# Designing a Nanobody Against LD-Carboxypeptidase: A Worked Example

## The site and the starting design

A single loop histidine near the start of the target chain sits at the center of this interface, within reach of several binder side chains at once. The target is LD-carboxypeptidase from Clostridium, possibly one domain of it, and the binder is a nanobody. All structures and all outcomes described here were computed, not measured.

Target sequence: MELLKHGDSVGIVACSNGLDKKSNIIMKELEETLSILGFQTIFSNNLYRTKSIFNGSNKEKAEILMDFFNNPDIKAIFDVSGGDLANGILDYLDFEIIKKNPKLFFGYSDLTVILNAIYAKTGMKTCLYQIRNIVDENKDIQINNFKNTFINMKTNKEYNEITTVENKNLS

Starting nanobody sequence: EVQLQASGGGLVQAGGSLRLSCAASRSSEEIEIMGWYRQAPGKQRELVASINIDGSAAYPDSVKGRFAISRDNAENTVYLQMNSLKPEDTAVYYCNTFTSRVRIFWGQGTQVTVSS

Co-folded model of the target and the binder:
């Protein structure tokens, strides 16, 4: 799995429940924090709920995720959602697209169903991680952990075992 | 704590150039990433350029090819060369640092005004 490098673009998606519109403040903070770490952020156009908890149809959400996988400029994809809707997109995912375009894919909680399906069908490792943690309480610790695990390391002697591979339920 | 002093702003005609500099005070922490951001009235602050300690730089499309970031690691100073300036480049420009101890420090900002 390739590490992220300075200047890489990263994608933000919401495959489960749509975000409340007030979360726009948190998304702006996330974008700035990612830029400070050296990354450019590409938001999906359907992050926020438009009706009840929904942010589009299951087919629409799956198509956006497939577009992000197909985009060679996007080096990692972070799901920022939660809830109970993620299962509904599984039938619309094209796992051959994912298999041919492997990249870091992050999700947490409800996204576990998608993370597991991708691994089972493509062999691509996925990451149980909520990127919103880098703008939440204890963000210094969370930024340090993310940096040391997924950003290009300075020396081999600073290489750590990848603890996120064990599906730790860290919040 | 790292204190940042930005300078080099001013008024310039469209098509002109400016060079910004930002010196960081001495710190026991290594400054890994330095950056330039800008904020126009009523807009969100946005990245203009960033540079890693190894010299790797990143730019949004809006300034790529016109702006160049560089740094002097011995003096903890970052520079932004701005060429082919447009009225939409008018903003307060801020420098920042990201340190090895995961500390983020911001400068006060310097005004850049591009007249048509």
């Amino acid at each position: 799995m390739e590490l992220l490098k300075h200047g890489d673009s990263v994608g933000i998606v919401a495959c489960s429940n749509g975000l409340d519109k007030k979360s726009n403040i948190i998304m702006k903070e996330l974008e700035e924090t990612l830029s400070i770490l050296g990354f450019q952020t590409i938001f999906s156009n359907n992050l926020y709920r438009t009706k009840s908890i929904f942010n589009g149809s299951n087919k629409e959400k799956a198509e956006i995720l497939m577009d992000f996988f197909n985009n060679p400029d996007i080096k990692a994809i972070f799901d920022v959602s939660g809830g109970d809707l993620a299962n509904g997109i599984l039938d619309y995912l094209d796992f051959e697209i994912i298999k041919k375009n492997p990249k870091l894919f992050f999700g947490y909680s409800d996204l576990t169903v998608i993370l597991n399906a991708i691994y089972a069908k493509t062999g691509m490792k996925t990451c149980l991680y909520q990127i919103r943690n880098i703008v939440d309480e204890n963000k210094d610790i969370q930024i340090n952990n993310f940096k040391n695990t997924f950003i290009n390391m300075k020396t081999n002697k600073e290489y750590n075992e990848i603890t996120t591979v064990e599906n730790k339920n860290l919040s | 704590e790292v204190q940042l002093q930005a300078s080099g702003g001013g008024l310039v005609q469209a098509g002109g150039s400016l060079r910004l500099s930002c010196a960081a005070s001495r710190s026991s922490e290594e400054i890994e990433i330095m950056g330039w951001y800008r904020q126009a009235p009523g807009k969100q602050r946005e990245l203009v350029a960033s540079i890693n300690i190894d010299g790797s730089a990143a730019y949004p499309d809006s300034v790529k090819g016109r702006f160049a970031i560089s740094r002097d690691n011995a003096e903890n100073t970052v520079y932004l060369q701005m060429n082919s300036l447009k009225p939409e480049d008018t903003a307060v420009y801020y420098c920042n640092t990201f340190t090895s101890r995961v500390r983020i420090f911001w400068g006060q900002g310097t005004q850049v005004t591009v007249s048509s």

Both chains are numbered sequentially as shown, not by an antibody scheme. The histidine is the target's H6. In the starting model, the binder's I33 (CDR1) and N52 and S56 (CDR2) rested against it, while S50 (CDR2) hydrogen-bonded to it. Nearby, the binder's F98 and I104 (CDR3) covered a greasy patch around the target's I36. V102 (CDR3) lay along a target helix carrying D140, I143, N144 and K147. Two salt bridges framed the site: binder E32 with target K147, and binder R45 with target E32.

## V102M

The first candidate changed one CDR3 residue. V102 had rested against the target's D140, I143 and N144.

Note: V102M was predicted to weaken the complex with the target, so the starting nanobody remained the working design. M102 lay against N144 and K147 instead. The longer side chain may simply have suited this stretch of helix less well than compact valine.

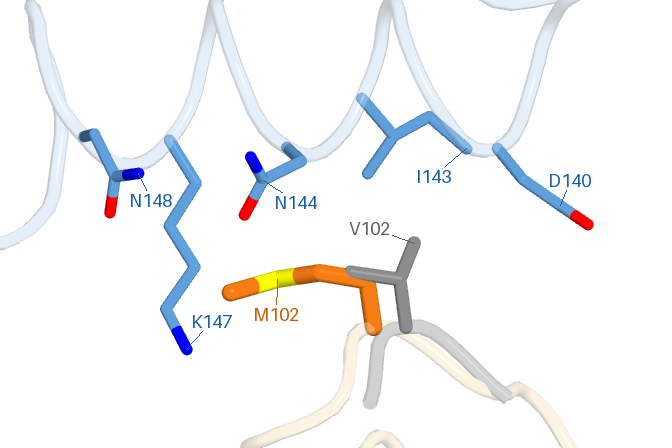
Close-up of V102M, with the old side chain in gray, the new one in orange and the target's D140, I143, N144, K147 and N148 in blue. In every panel, a dashed line is a polar contact in that particular model; the text goes by what most predictions agree on, which may be fewer bonds.

## S56D + F98L

This candidate paired a CDR2 mutation with a CDR3 mutation. S56 touched the target's H6; F98 spread across I36, L37, I143 and K147.

S56D + F98L vs. the working design, predicted binding: advantage to the variant, which became the new working design. D56 stayed against H6, while L98 kept only the contact with I36. Leucine is greasy and suits isoleucine, but the smaller footprint does not explain a gain, and the pair left credit unassigned.

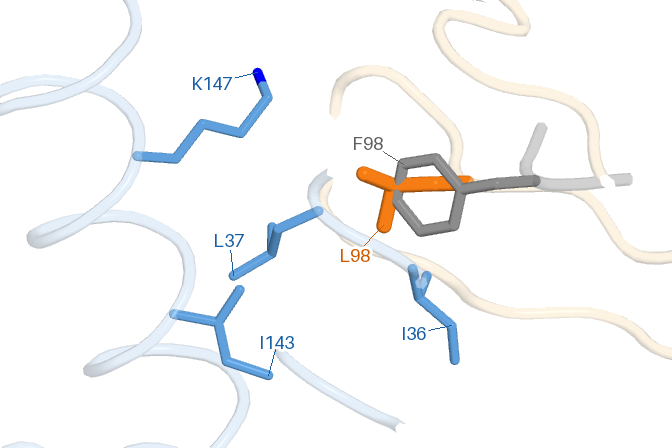
Close-up of F98L beside the target's I36, L37, I143 and K147.

## A57H + R101M + V102H

Here one CDR2 and two CDR3 residues changed together. A57 only grazed the target's H6, R101 had no lasting contact with the target, and V102 lay against I143 and N144.

The binding outlook for this candidate was predicted to be neutral, and the working design was kept. H57 still only brushed H6 and M101 still touched nothing steadily. H102 hydrogen-bonded to N144 and rested against N144 and K147. That polar contact may have offset a poorer fit, though the three mutations were not separated.

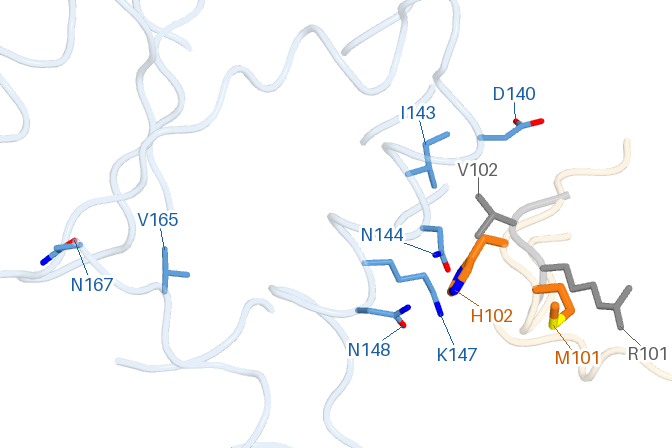
Close-up of V102H and R101M, with the target's D140, I143, N144, K147, N148, V165 and N167.

## S50A

A single CDR2 mutation came next. S50 made hydrogen bonds to the target's H6 through both its side chain and its backbone.

Against the target, S50A was predicted to make for a far worse binder, and the working design stayed as it was. The model no longer settled on a reliable placement for the nanobody. Alanine has no hydroxyl, so losing the side-chain hydrogen bond to H6 is the likely reason.

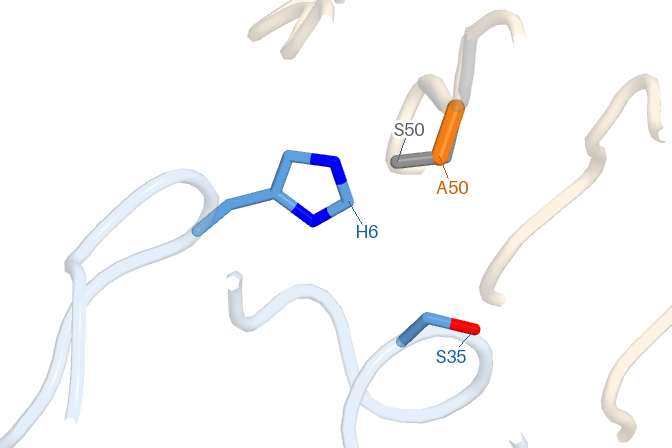
Close-up of S50A laid onto the earlier design's pose, with the target's H6 and S35.

## N52L + N96L

Two asparagines became leucines, one in CDR2 and one in CDR3. N52 rested against the target's H6, and N96 just grazed I36.

Consider N52L + N96L: relative to the working design, the predicted affinity for the target was strongly lowered, and the candidate was set aside. L52 still lay against H6, and L96 gained a firmer contact with I36. Around them, the binder's I33 moved from H6 to the target's M153, L47 lost S35, and D56 exchanged its packing against H6 for a hydrogen bond. Putting grease in place of polar groups may have disturbed the surroundings, but neither mutation was tested alone.

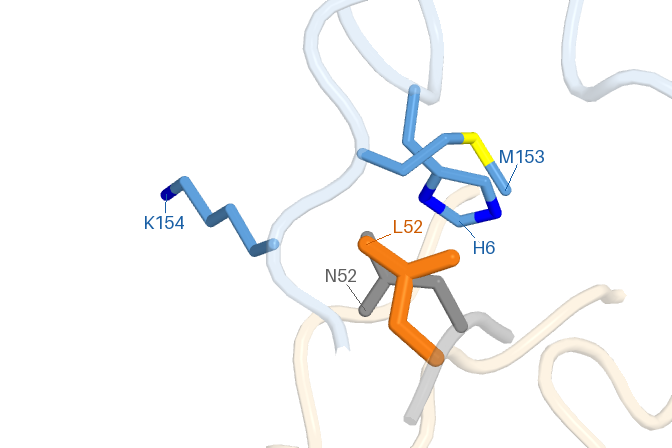
Close-up of N52L, with the target's H6, M153 and K154.

## D56W + A57L

Two neighboring CDR2 residues were made larger and greasier. D56 rested against the target's H6, and A57 barely reached it.

Annotation for D56W + A57L: predicted to be affinity-neutral, so the working design was unchanged. W56 remained against H6, and L57 lightly touched H6 and G7. The whole pose shifted, with binder Y37 and D54 hydrogen-bonding to the backbone of target S35 and K154. An aromatic ring beside histidine is reasonable chemistry, yet it brought no predicted gain.

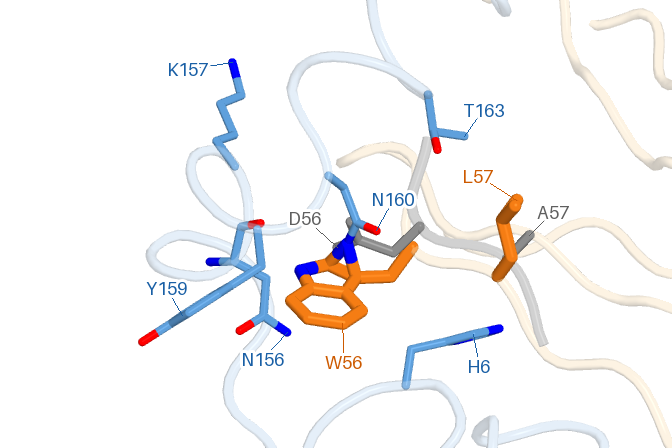
Close-up of D56W and A57L, with the old binder laid onto the new pose and the target's H6, N156, K157, Y159, N160 and T163.

## A57T + S100E + R101K

This candidate joined one CDR2 mutation to two in CDR3. A57 grazed the target's H6, S100 grazed K147, and R101 had no lasting contact.

Note: A57T + S100E + R101K was expected to strengthen the complex with the target, and it became the working design. T57 lightly touched H6 and G7, E100 came near N144 and K147, and K101 still made no steady contact. A negative glutamate near a positive lysine is favorable chemistry and may have helped, but the mutations were not isolated.

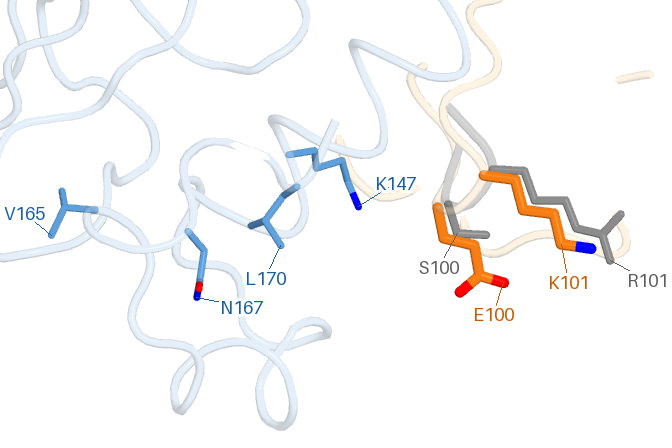
Close-up of S100E and R101K, with the target's K147, V165, N167 and L170.

## D56S

One mutation returned position 56 to its original serine. D56 rested against the target's H6.

D56S vs. the working design, predicted binding: a tie, and the working design was retained. S56 only grazed H6, while the binder's N52 gained a hydrogen bond to the backbone of target M153. The aspartate's charge therefore seems to matter little here, which hints that F98L did more of the work in the earlier pair.

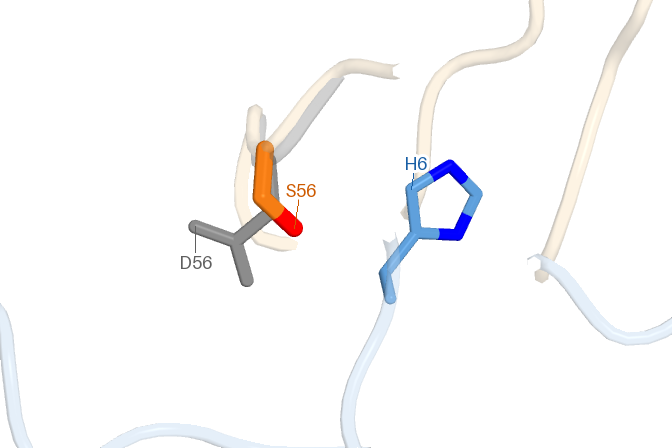
Close-up of D56S beside the target's H6.

## I33L + S50T + I104V

Three conservative mutations were combined, one in each CDR. I33 lay against the target's H6, L37 and M153; S50 hydrogen-bonded to H6; I104 covered I36.

The binding outlook for this candidate was predicted to be strongly negative, and the working design stood. Yet L33 and V104 kept their neighbors, and T50 both hydrogen-bonded to H6 and rested against it. Binder D54 even gained a hydrogen bond to target T155, though D56 lost its contact with H6. These contacts do not account for so large a drop.

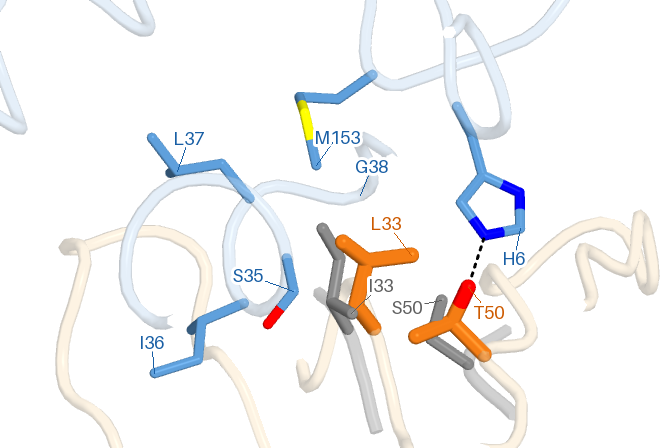
Close-up of I33L and S50T, with the target's H6, S35, I36, L37, G38 and M153.

## V102Y

Position 102 was changed alone again, this time to an aromatic residue. V102 rested against the target's I143 and N144.

Against the target, V102Y was predicted to make for a far worse binder and was not carried forward. Y102 reached I143, N144 and K147 and hydrogen-bonded to N148, but the salt bridge between binder E32 and target K147 disappeared. The bulky ring probably disturbed that pairing, outweighing its own new contacts.

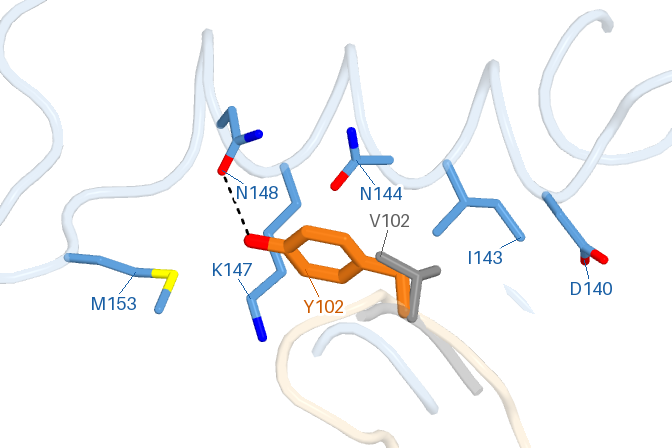
Close-up of V102Y, with the target's D140, I143, N144, K147, N148 and M153.

## I33L + D54E + I104V

The mutations at 33 and 104 returned, now joined by one at 54 in CDR2. I33 touched the target's H6, L37 and M153, D54 lay against K154, and I104 against I36.

Consider I33L + D54E + I104V: its predicted affinity for the target was far below that of the working design, which was kept. L33 lost M153, E54 lost its steady contact, and V104 held I36. Binder N52 and D56 no longer rested against H6, although D56 hydrogen-bonded to it through its backbone. Thinner cover over H6 may have contributed, but no single mutation can be blamed.

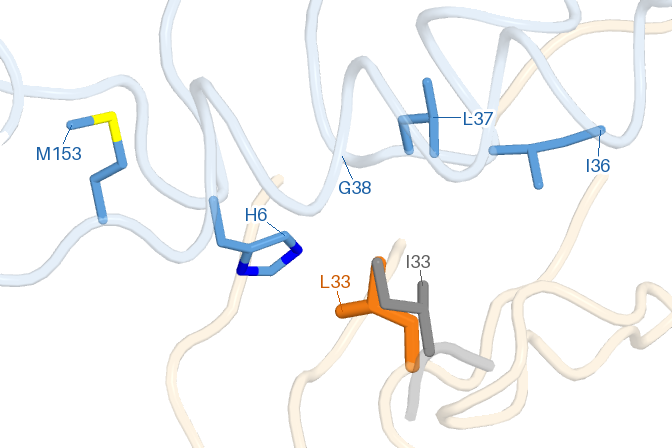
Close-up of I33L, with the target's H6, I36, L37, G38 and M153.

## V102G

Here V102 lost its side chain altogether. In the working design, it rested against the target's I143 and N144.

Annotation for V102G: predicted to be affinity-enhancing, and the candidate became the working design. G102 only skimmed D140, I143, N144 and K147. Meanwhile, binder Y37 came to rest against I36, and E100 hydrogen-bonded to K147 through its backbone. A likely reason is that removing bulk let neighboring residues sit closer to the target.

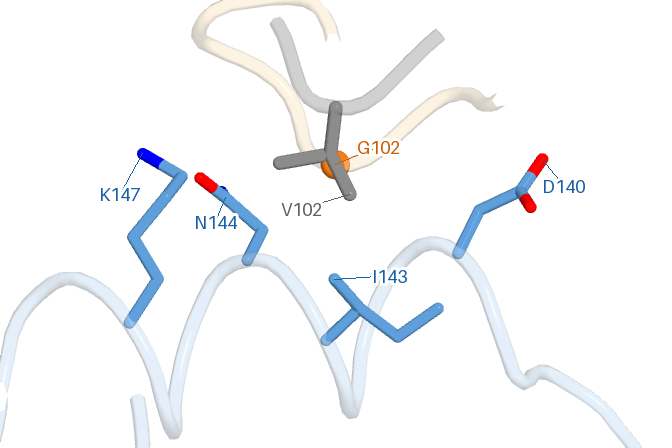
Close-up of V102G, with the target's D140, I143, N144 and K147.

## D56E

This mutation kept the negative charge at position 56 but lengthened the side chain. D56 rested against the target's H6.

Note: D56E was expected to leave the complex with the target essentially unchanged, and the working design remained. E56 still lay against H6, while binder L47 lost its contact with S35. With the charge preserved and H6 still covered, a tie is unsurprising.

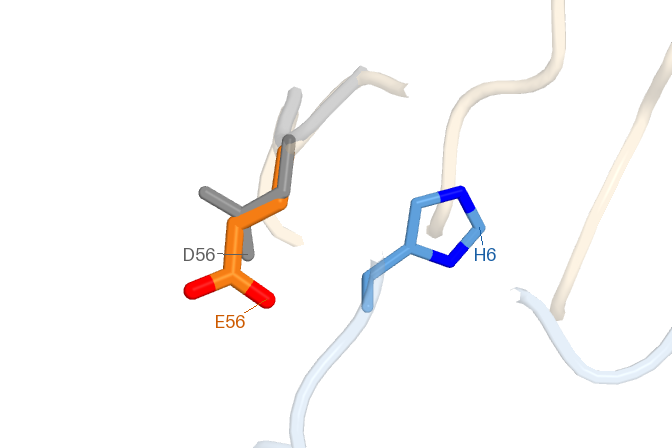
Close-up of D56E beside the target's H6.

## I33F + L98R + G102M

One CDR1 and two CDR3 residues changed together. I33 rested against the target's H6 and L37, L98 against I36, and G102 skimmed the helix from D140 to K147.

I33F + L98R + G102M vs. the working design, predicted binding: a large advantage to the working design, which was kept. The model gave no dependable placement for the variant, so no new contacts can be read from it. Setting a charged arginine against greasy I36 is a plausible contributor, though the three mutations were not separated.

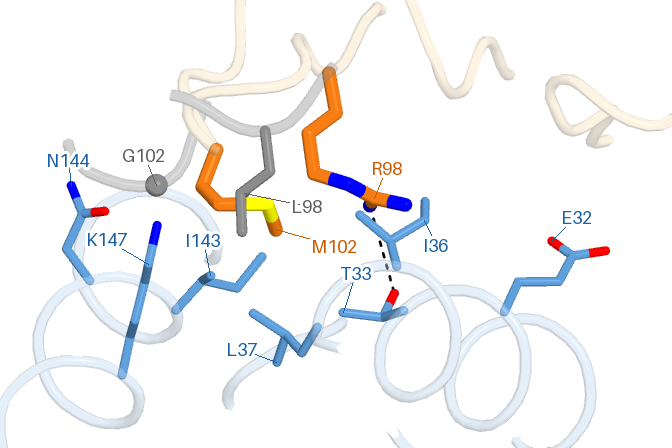
Close-up of G102M and L98R, with the target's E32, T33, I36, L37, I143, N144 and K147.

## E32D + D56S + A58L

The last candidate changed one CDR1 and two CDR2 residues. E32 formed a salt bridge with the target's K147 and also lay against K147 and M153; D56 rested against H6; A58 grazed H6, G7 and G38.

The binding outlook for this candidate was predicted to be neutral, so the working design stood. D32 kept the salt bridge, S56 hydrogen-bonded to H6, and L58 settled against G7 and Q40. In exchange, binder L47 lost S35, and Y59 lost its backbone hydrogen bond to Q40. Gains and losses may have roughly cancelled.

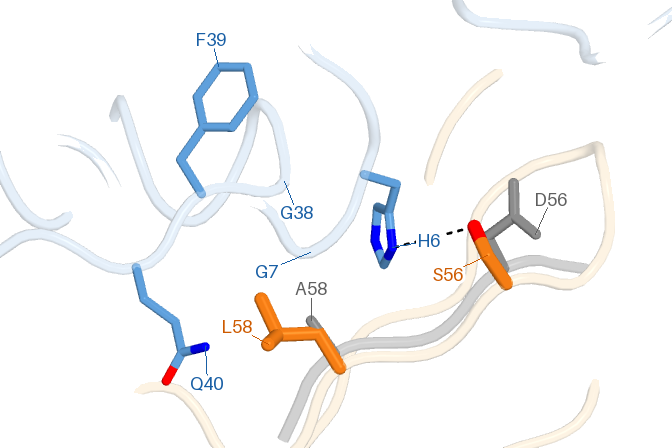
Close-up of A58L and D56S, with the target's H6, G7, G38, F39 and Q40.

## The final design

The best design overall was the one reached with V102G. It carried S56D, A57T, F98L, S100E, R101K and V102G, and was predicted to be a far better binder than the starting nanobody.

Final nanobody sequence: EVQLQASGGGLVQAGGSLRLSCAASRSSEEIEIMGWYRQAPGKQRELVASINIDGDTAYPDSVKGRFAISRDNAENTVYLQMNSLKPEDTAVYYCNTLTEKGRIFWGQGTQVTVSS

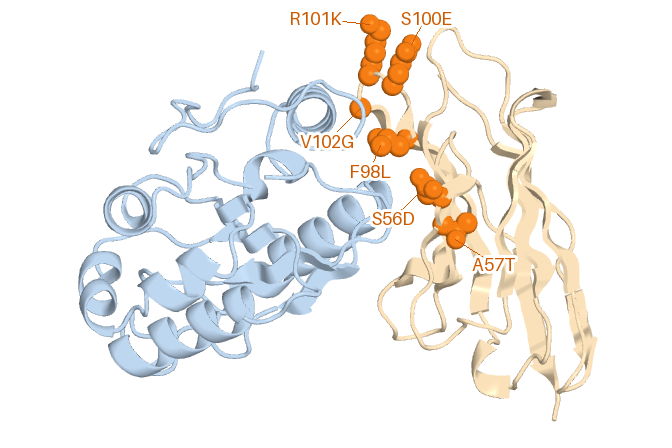
The whole final complex, with the target in pale blue, the binder in pale orange and the side chains that differ from the start as orange spheres.

## What this target wants from a binder

The predictions most clearly favor serine at binder position 50, where a small hydroxyl side chain hydrogen-bonds to the target's H6. Alanine there was strongly disfavored. Threonine kept the hydrogen bond but appeared only in a failing combination, so it remains unproven.

Position 102 calls for very little side chain. Glycine was favored over valine, while methionine and tyrosine alone were disfavored; histidine, tested only in company, brought no gain. More contact with the helix was not better contact.

Against the target's I36, the predictions favor greasy side chains at 98 and 104. Leucine at 98 arrived with an improvement, and arginine with a collapse, both in combinations. Isoleucine at 33 and 104 is the safer choice, since every candidate that changed either fell sharply, though never through one mutation alone. Asparagine at 52 deserves the same caution.

Near the target's K147, a negative charge at 32 is favored, and aspartate appeared able to replace glutamate. Glutamate at 100 may help too, but was never isolated. Position 56 is forgiving: aspartate, serine and glutamate looked interchangeable, and tryptophan came out even alongside A57L. Changes at 57 and 101 made little direct contact, so their own effects remain unclear.

The predictions therefore favor keeping the polar hold on H6, the greasy cover over I36 and the negative partner for K147, while avoiding bulk at 102.